# Antibody Fv design against a DUF302 domain-containing protein

The binder covers a mostly helical surface of a DUF302 domain-containing protein from Gammaproteobacteria. The site joins a helix near the start of the sequence, the loop that follows it, a short helical patch and the C-terminal helix. All structures and outcomes here are model predictions, not experimental results.

Target sequence: MYCVMTTEKTFEQACEALSITVTSIPFGVLHIHDLGATLRSKGFDFAEECRVFEVCGPGDASRVLAADMRLNMALPCRISVFTEQGQVKIGMIEPVYLLSCLTDDAAIQTVAAEVQAKLTRAIEQAAQ

Starting Fv: VH: EVQLVESGGGLVQPGGSLRLSCAASGFTFSDYVMHWVRQAPGKGLEWVASINVWSGDTYYADSVKGRFTISADTSKNTAYLQMNSLRAEDTAVYYCARQDLVSLDYWGQGTLVTVSS VL: DIQMTQSPSSLSASVGDRVTITCRASQRDPGDNFLAWYQQKPGKAPKLLIYSASKLQSGVPSRFSGSRSGTDFTLTISSLQPEDFATYYCQQLHRNNRITFGQGTKVEIK

In silico complex, binder last:
Amino acid sequence: MYCVMTTEKTFEQACEALSITVTSIPFGVLHIHDLGATLRSKGFDFAEECRVFEVCGPGDASRVLAADMRLNMALPCRISVFTEQGQVKIGMIEPVYLLSCLTDDAAIQTVAAEVQAKLTRAIEQAAQ
Amino acid sequence: EVQLVESGGGLVQPGGSLRLSCAASGFTFSDYVMHWVRQAPGKGLEWVASINVWSGDTYYADSVKGRFTISADTSKNTAYLQMNSLRAEDTAVYYCARQDLVSLDYWGQGTLVTVSS
Amino acid sequence: DIQMTQSPSSLSASVGDRVTITCRASQRDPGDNFLAWYQQKPGKAPKLLIYSASKLQSGVPSRFSGSRSGTDFTLTISSLQPEDFATYYCQQLHRNNRITFGQGTKVEIK
Repeated sequence: MYCVMTTEKTFEQACEALSITVTSIPFGVLHIHDLGATLRSKGFDFAEECRVFEVCGPGDASRVLAADMRLNMALPCRISVFTEQGQVKIGMIEPVYLLSCLTDDAAIQTVAAEVQAKLTRAIEQAAQ
Repeated sequence: EVQLVESGGGLVQPGGSLRLSCAASGFTFSDYVMHWVRQAPGKGLEWVASINVWSGDTYYADSVKGRFTISADTSKNTAYLQMNSLRAEDTAVYYCARQDLVSLDYWGQGTLVTVSS
Repeated sequence: DIQMTQSPSSLSASVGDRVTITCRASQRDPGDNFLAWYQQKPGKAPKLLIYSASKLQSGVPSRFSGSRSGTDFTLTISSLQPEDFATYYCQQLHRNNRITFGQGTKVEIK
């Protein structure tokens, strides 16, 4: 369900490492949301760091949307770097799990598995 | 089996142009970043350029920016290096290399470019 | 840009010796820990030995190892063999798939 790895890197180091590994598989980083900073800027007492990376493999996205356009609502893939209980973590909801909740289409499940393998490699390398 | 085969090297006068090719086989070309790396005679390795074959994004070393253009043709599984305004210091063996994640795991055997009068 | 300073530039060692080569990255890219080591023999293309600072590439003998301390990276050959005569390069991966190589270390065996 979740793919989450703990890293000895600092929060900023983990974010930089993830940016490098995502483009190396190669995916694009479409946008980065600093959710922690946003919450603090709005006056909430939010102590943790949380940065959400929207990442996309356009060929994979094209295959998914050609089969079922409604799945656009589950895209792009999101990888988070965050702090929790004194640890820095990098994680995602597994694409296979997420899309299996939405469709039984075998072609889409095949694409989800390919994407999951690529993103898992990127997260593993970033966390090391 | 992964293979990278460079071609197009040769003797060229200063100011001239040359296009190198890197024919790739044994892997899904659009899943990788491709690089050109050169080595002048008796010298170390110098990175030249990279292309994200998926997005088309390109990056260059300062020493070649504005003179060299990296490109890729996915229908031919081939990367290219267009070299213009060649200088004597561009004399080198030019390697193409595949980036798998964070390192260059496969290299071609290189093609020699000689820039001299 | 990040600079890679590799040392020593050359060394001579006997078969069986422990050999250590160092590569120092500048501190301009604080999250960047993706360093690789390559072996190059005369007339041949470079060959990947170590990736991600310490991971051994498939098919590479276990006498090769890599380690990291901060911005200092080390390649170690635990027991030098005659076939290890070569030049060794470190390589750092940066943002946007940009690469920097060290200057190289030539290892000579007697």

Numbering is sequential along each chain. Binder residues are marked heavy or light, and all other residues belong to the target. Each step changes the template, meaning the best design so far, and is compared with it.

## 1. Heavy Y32Q and light L93E

Heavy Y32Q with light L93E is expected to lower affinity for the target. In the template, heavy Y32 grazes P26 and light L93 rests against I20. The variant cannot be placed reliably, so its contacts are unknown. A carboxylate is a plausible mismatch for the hydrophobic I20, though either change could be responsible. The template stays.

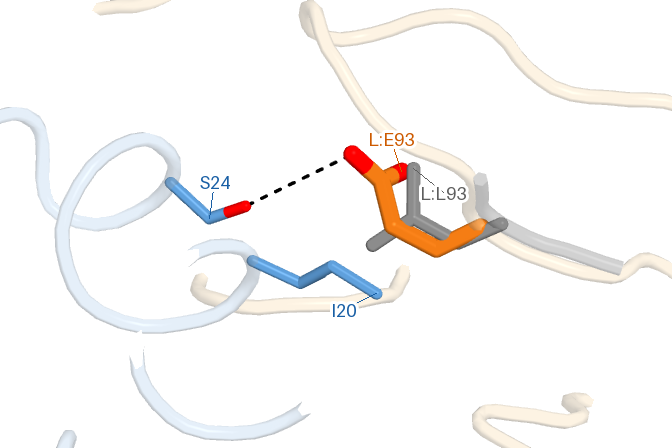
Light L93E near target I20 and S24, with the old side chain gray, the new one orange and target residues blue. Throughout, dashed lines are the polar contacts of just the one model drawn; the text follows the consensus of the predictions, so the two can differ.

## 2. Heavy Y32I and light R95H

Incorporating heavy Y32I and light R95H is predicted to reduce affinity sharply. Light R95 lies along E16 and forms a salt bridge with it. Histidine is shorter and mostly neutral, so it is unlikely to keep that pairing. However, the model finds no dependable binding arrangement, and heavy Y32 is again replaced, so the cause remains open. Neither change is kept.

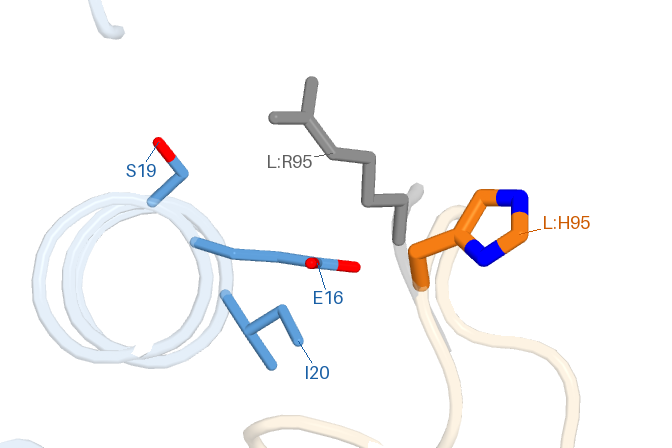
Light R95H with target E16, S19 and I20.

## 3. Heavy W54Y and light P30T

Heavy W54Y with light P30T leaves predicted binding about unchanged. Heavy W54 sits against P58. The tyrosine keeps that contact, extends to P26, G57 and G59, and hydrogen bonds to D60 and the backbone of G57, G59 and D60. Light T30 gives up the proline's faint contact with Q13. The richer network brings no net gain, perhaps because those polar groups are equally well served by water. The template stays.

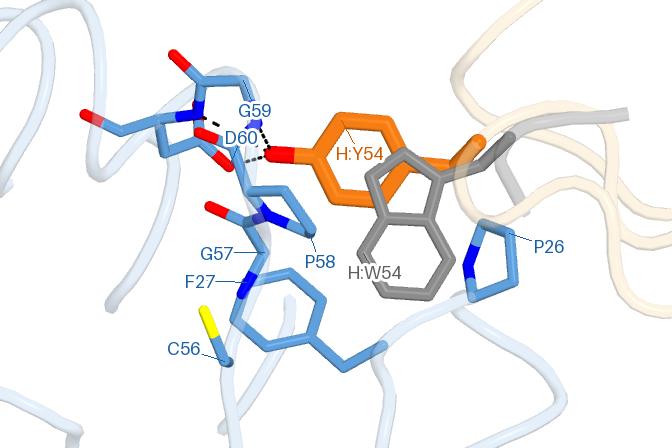
Heavy W54Y beside target P26 and the stretch from C56 to D60.

## 4. Heavy N52D and light N33K

Per the model, heavy N52D with light N33K probably does not alter affinity appreciably. Aspartate is close to asparagine in size and shape, and heavy D52 still lies against P26. Light N33 only brushes K9, and the lysine finds no lasting partner. Heavy Q99 loses its hydrogen bond to S24 without an evident net cost. The pair is not carried forward.

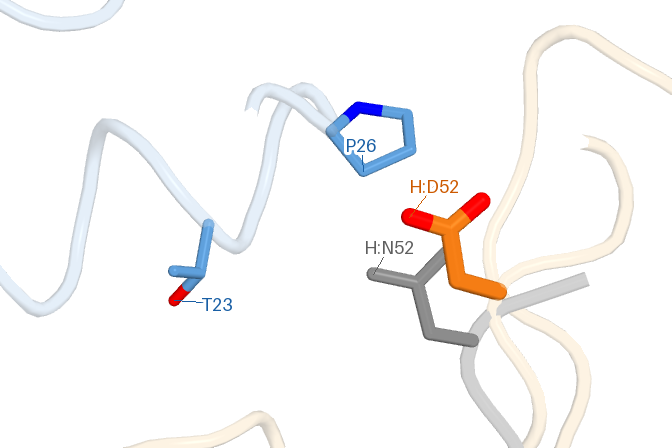
Heavy N52D with target T23 and P26.

## 5. Heavy V33I and V53P

Heavy V33I/V53P is expected to raise affinity for the target. Heavy I33 meets P26 as the valine does, with a slightly larger nonpolar side chain. Heavy position 53 stays off the target, though proline may stiffen CDR-H2 and steady the neighboring heavy N52 and W54. Light N97 also gains a hydrogen bond to S24. The two contributions cannot be separated, and both changes enter the template.

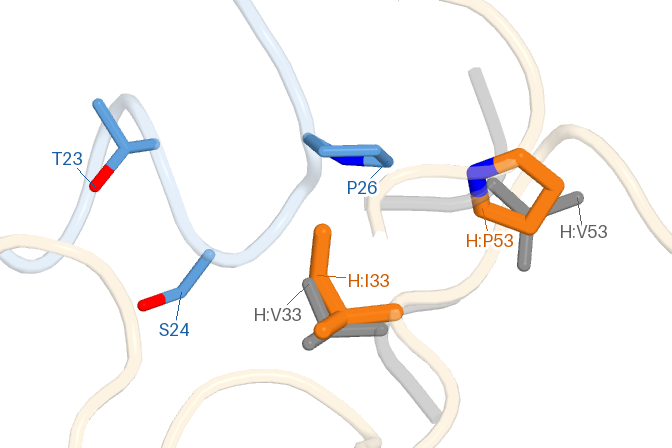
Heavy V33I/V53P with target T23, S24 and P26.

## 6. Heavy V102Y and light P30G

Incorporating heavy V102Y and light P30G is predicted to reduce affinity. The tyrosine presses against T21, S24 and Q125, where heavy V102 only skims T21 and Q125. Light G30 exchanges the proline's firm contact with E16 for glancing ones. Meanwhile, the salt bridges from heavy D31 to K118 and heavy D100 to R121 disappear, as does the contact of heavy L101 with R121. The bulky ring may displace the heavy chain from the C-terminal helix, and glycine may loosen CDR-L1. The template stays.

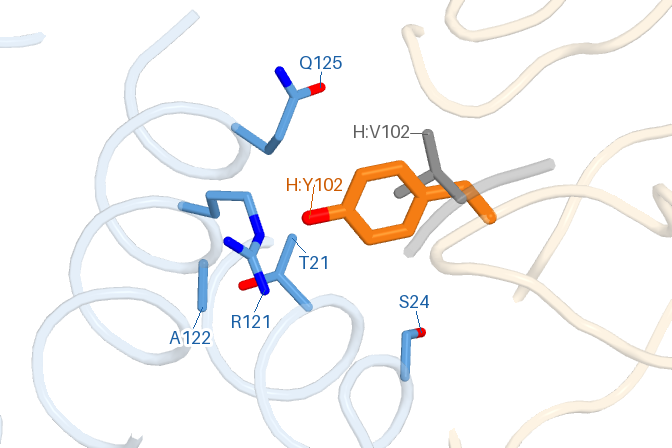
Heavy V102Y among target T21, S24, R121, A122 and Q125.

## 7. Heavy D100P and light R28A

Heavy D100P with light R28A greatly weakens modelled binding. Heavy D100 forms a salt bridge with R121, whereas light R28 has no persistent contact. No trustworthy complex emerges for the variant. Proline removes the negative charge and restricts the CDR-H3 backbone, making it the likelier cause, although it is not tested alone. Both changes are dropped.

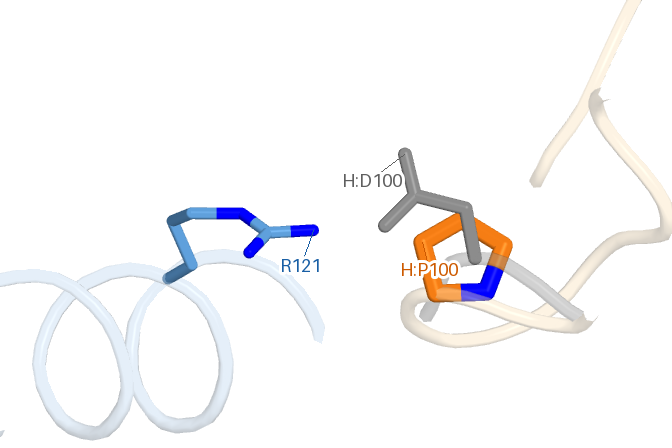
Heavy D100P opposite target R121.

## 8. Heavy D100Y and light N97S

Per the model, heavy D100Y with light N97S probably lowers affinity. The tyrosine only grazes R121 and cannot supply the aspartate's charge. Light N97 hydrogen bonds to S24 and the backbone of T23, but the shorter serine reaches neither consistently. Each change removes polar contacts, so both may contribute. The template stays.

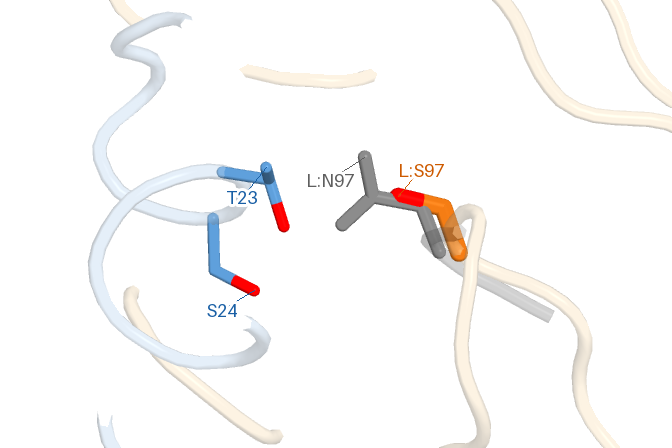
Light N97S near target T23 and S24.

## 9. Light P30A and F34M

Light P30A/F34M is expected to raise affinity for the target. Light M34 keeps the phenylalanine's contacts with A17, I20 and T21 but leaves Q125, and the backbone of light N33 now hydrogen bonds to Q125. Light A30 comes away from E16, and heavy Q99 and light N97 lose their hydrogen bonds to S24. Flexible methionine may fit the helix face better, or alanine may let CDR-L1 settle differently. Both changes enter the template.

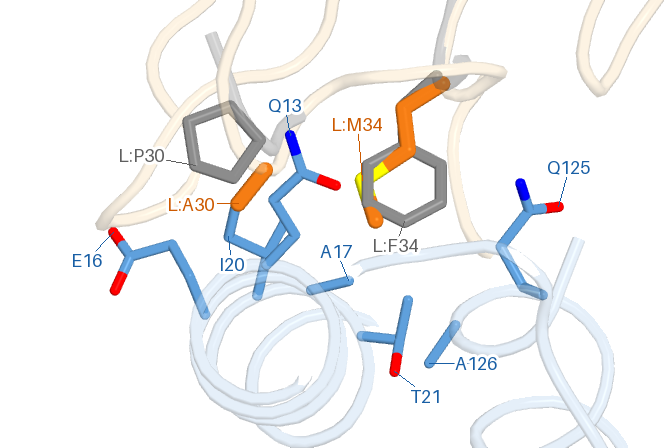
Light P30A/F34M with target E16, A17, I20, T21, Q125 and nearby residues.

## 10. Heavy V102A and light G31Y

Incorporating heavy V102A and light G31Y is predicted to reduce affinity. Heavy V102 now sits firmly against Q125, which the smaller alanine hardly reaches. Light Y31 adds a hydrogen bond to E16 and a contact with I20 where glycine has none, and light N33 engages Q125 more closely. However, heavy L101 loses its backbone hydrogen bond to S24. A poorer CDR-H3 fit may outweigh the light-chain additions. Neither change is kept.

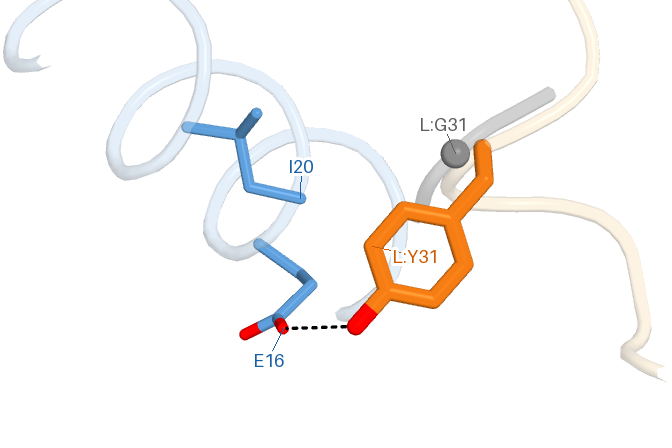
Light G31Y beside target E16 and I20.

## 11. Heavy I33V and T58S

Heavy I33V/T58S strengthens predicted binding. Heavy position 33 returns to valine and still lies against P26, while heavy position 58 stays clear of the target with either side chain. The contacts do not explain the gain. The reversal shows that isoleucine is dispensable here and hints that heavy V53P matters more in step 5. Both changes enter the template.

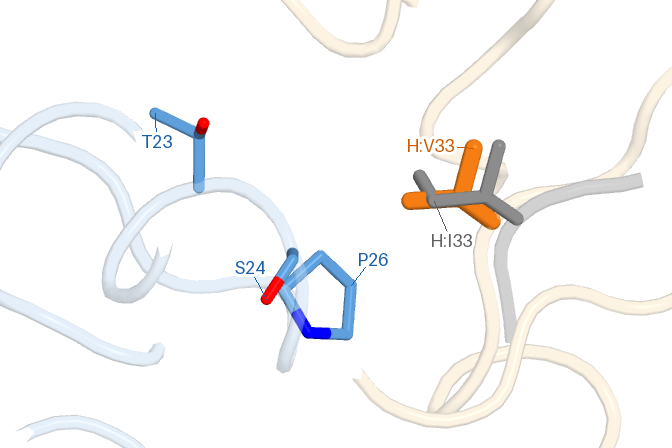
Heavy I33V with target T23, S24 and P26.

## 12. Heavy L101F and light N97Q

Per the model, heavy L101F with light N97Q probably lowers affinity. Heavy L101 lies against R121 and Q125, with its backbone hydrogen bonded to S24. Phenylalanine spreads onto T21, S24, I25 and A122 as well, but loses that bond. Light Q97 hydrogen bonds to T23 and S24, where the asparagine reaches only the T23 backbone, and heavy Q99 regains S24.

The salt bridges to K118 and R121 both break, and heavy N52 leaves P26. As in step 6, a larger CDR-H3 side chain may be shifting the heavy chain. The template stays.

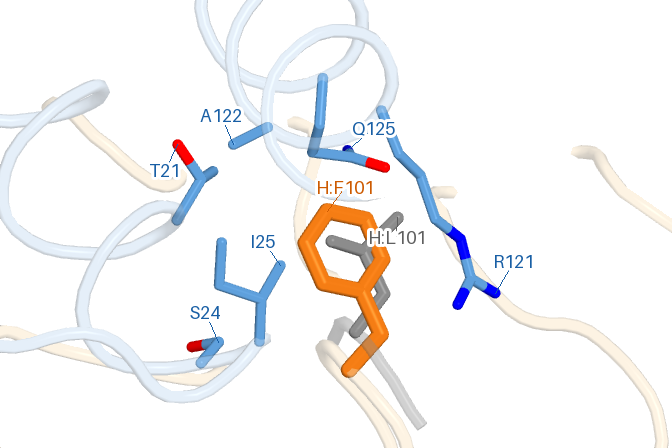
Heavy L101F among target T21, S24, I25, R121, A122 and Q125.

## 13. Heavy D100F and light N33Q

Heavy D100F with light N33Q is expected to lower affinity for the target. The phenyl ring lies against R121 in place of the salt bridge, and heavy L101 loses Q125. Light Q33 keeps the backbone bond to Q125 and the contact with Q128, but not the asparagine's hydrogen bond to the Q128 backbone. Heavy W54 reaches G57 and light D32 forms a salt bridge with K9, which apparently does not compensate. Both changes are dropped.

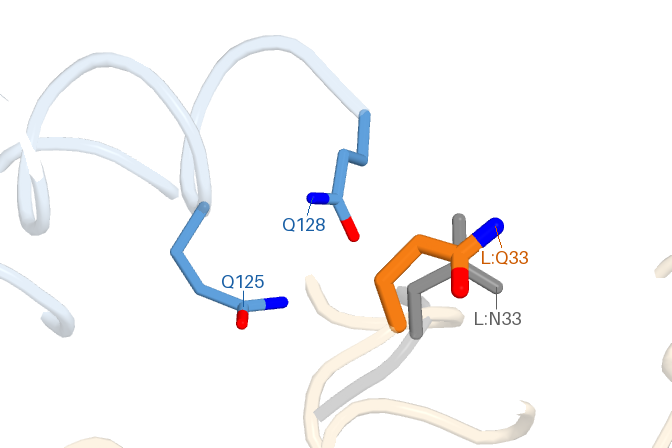
Light N33Q beside target Q125 and Q128.

## 14. Heavy D31Y and N52Y

Incorporating heavy D31Y/N52Y is predicted to reduce affinity. Heavy Y31 trades the salt bridge with K118 for a hydrogen bond to R63. Heavy Y52 meets P26 as the asparagine does, with no new partner for its extra bulk. The lost charge pair is the simplest explanation, though it is not isolated. The template stays.

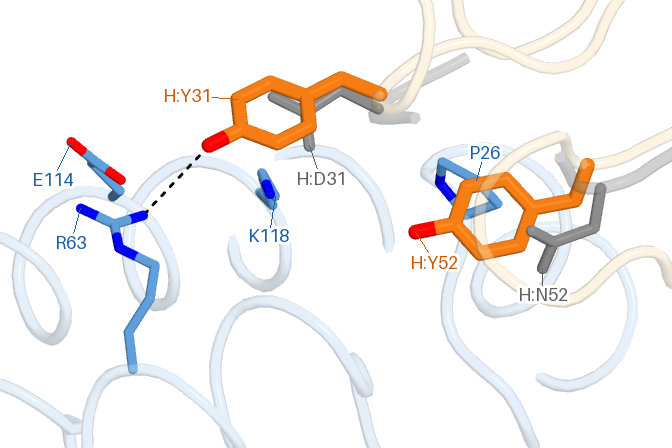
Heavy D31Y/N52Y with target P26, R63, E114 and K118.

## 15. Heavy L101I and light N97Q

Heavy L101I with light N97Q weakens modelled binding. Isoleucine preserves the leucine's contacts and adds I25. Light Q97 lies against T23 and S24 and hydrogen bonds to both and to the I20 backbone, while heavy Q99 regains S24. These contacts do not account for the decline. Light N97Q is shared with step 12 and may carry a cost of its own, or heavy position 101 may prefer the shape of leucine. Neither change is kept.

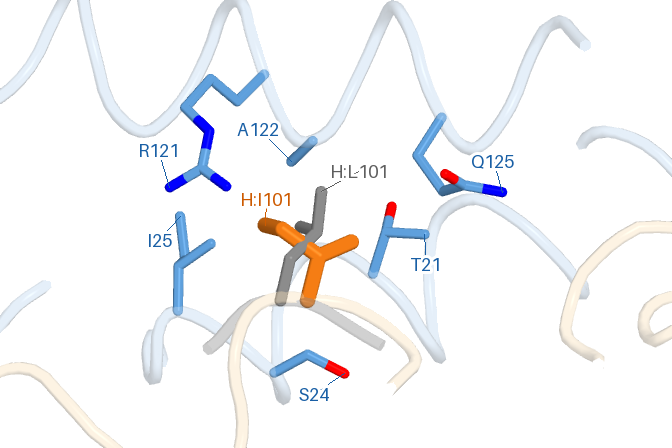
Heavy L101I among target T21, S24, I25, R121, A122 and Q125.

## The resulting design

The best design is the template from step 11, carrying heavy V53P/T58S and light P30A/F34M. Its interface is modelled with confidence, and it is predicted to bind far better than the starting Fv. Of the changed residues, only light M34 steadily contacts the target.

Final Fv: VH: EVQLVESGGGLVQPGGSLRLSCAASGFTFSDYVMHWVRQAPGKGLEWVASINPWSGDSYYADSVKGRFTISADTSKNTAYLQMNSLRAEDTAVYYCARQDLVSLDYWGQGTLVTVSS VL: DIQMTQSPSSLSASVGDRVTITCRASQRDAGDNMLAWYQQKPGKAPKLLIYSASKLQSGVPSRFSGSRSGTDFTLTISSLQPEDFATYYCQQLHRNNRITFGQGTKVEIK

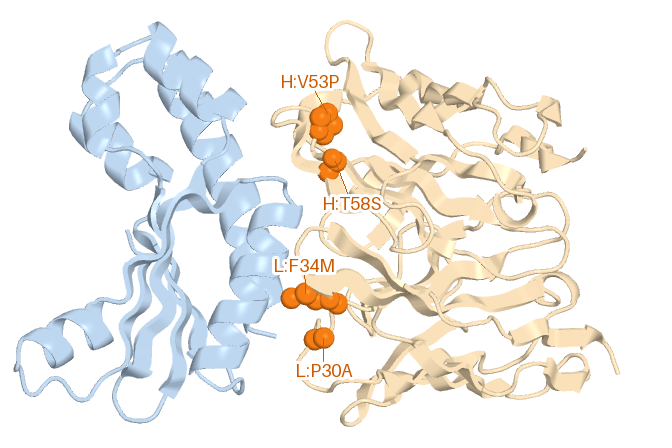
The final complex, with the target pale blue, the binder pale orange and side chains that differ from the start as orange spheres.

## What the target wants from a binder

The predictions favor complementary charges: heavy D31 facing K118, heavy D100 facing R121 and light R95 facing E16. Every variant that replaces one of these fares worse, although always alongside another change.

They also favor medium-sized nonpolar side chains against the helices, with light M34 over A17, I20 and T21, light L93 against I20, heavy L101 against R121 and Q125, and heavy V102 against Q125. Heavy V33 and N52 cover P26, and heavy position 54 suits an aromatic ring, tryptophan or apparently tyrosine, beside P58 and G59. Polar contacts complete the site: the heavy L101 backbone to S24, light S52 to Q125, light N33 to Q125 and Q128, and light N97 to the T23 backbone.

The predictions argue against aromatic residues at heavy positions 100 to 102, proline at heavy 100 and, less certainly, an acid at light 93 or replacement of heavy Y32 or light N97. Extra contacts alone are a poor guide here. The modelled gains come from modest changes, often just outside the contact surface, that leave the salt bridges intact.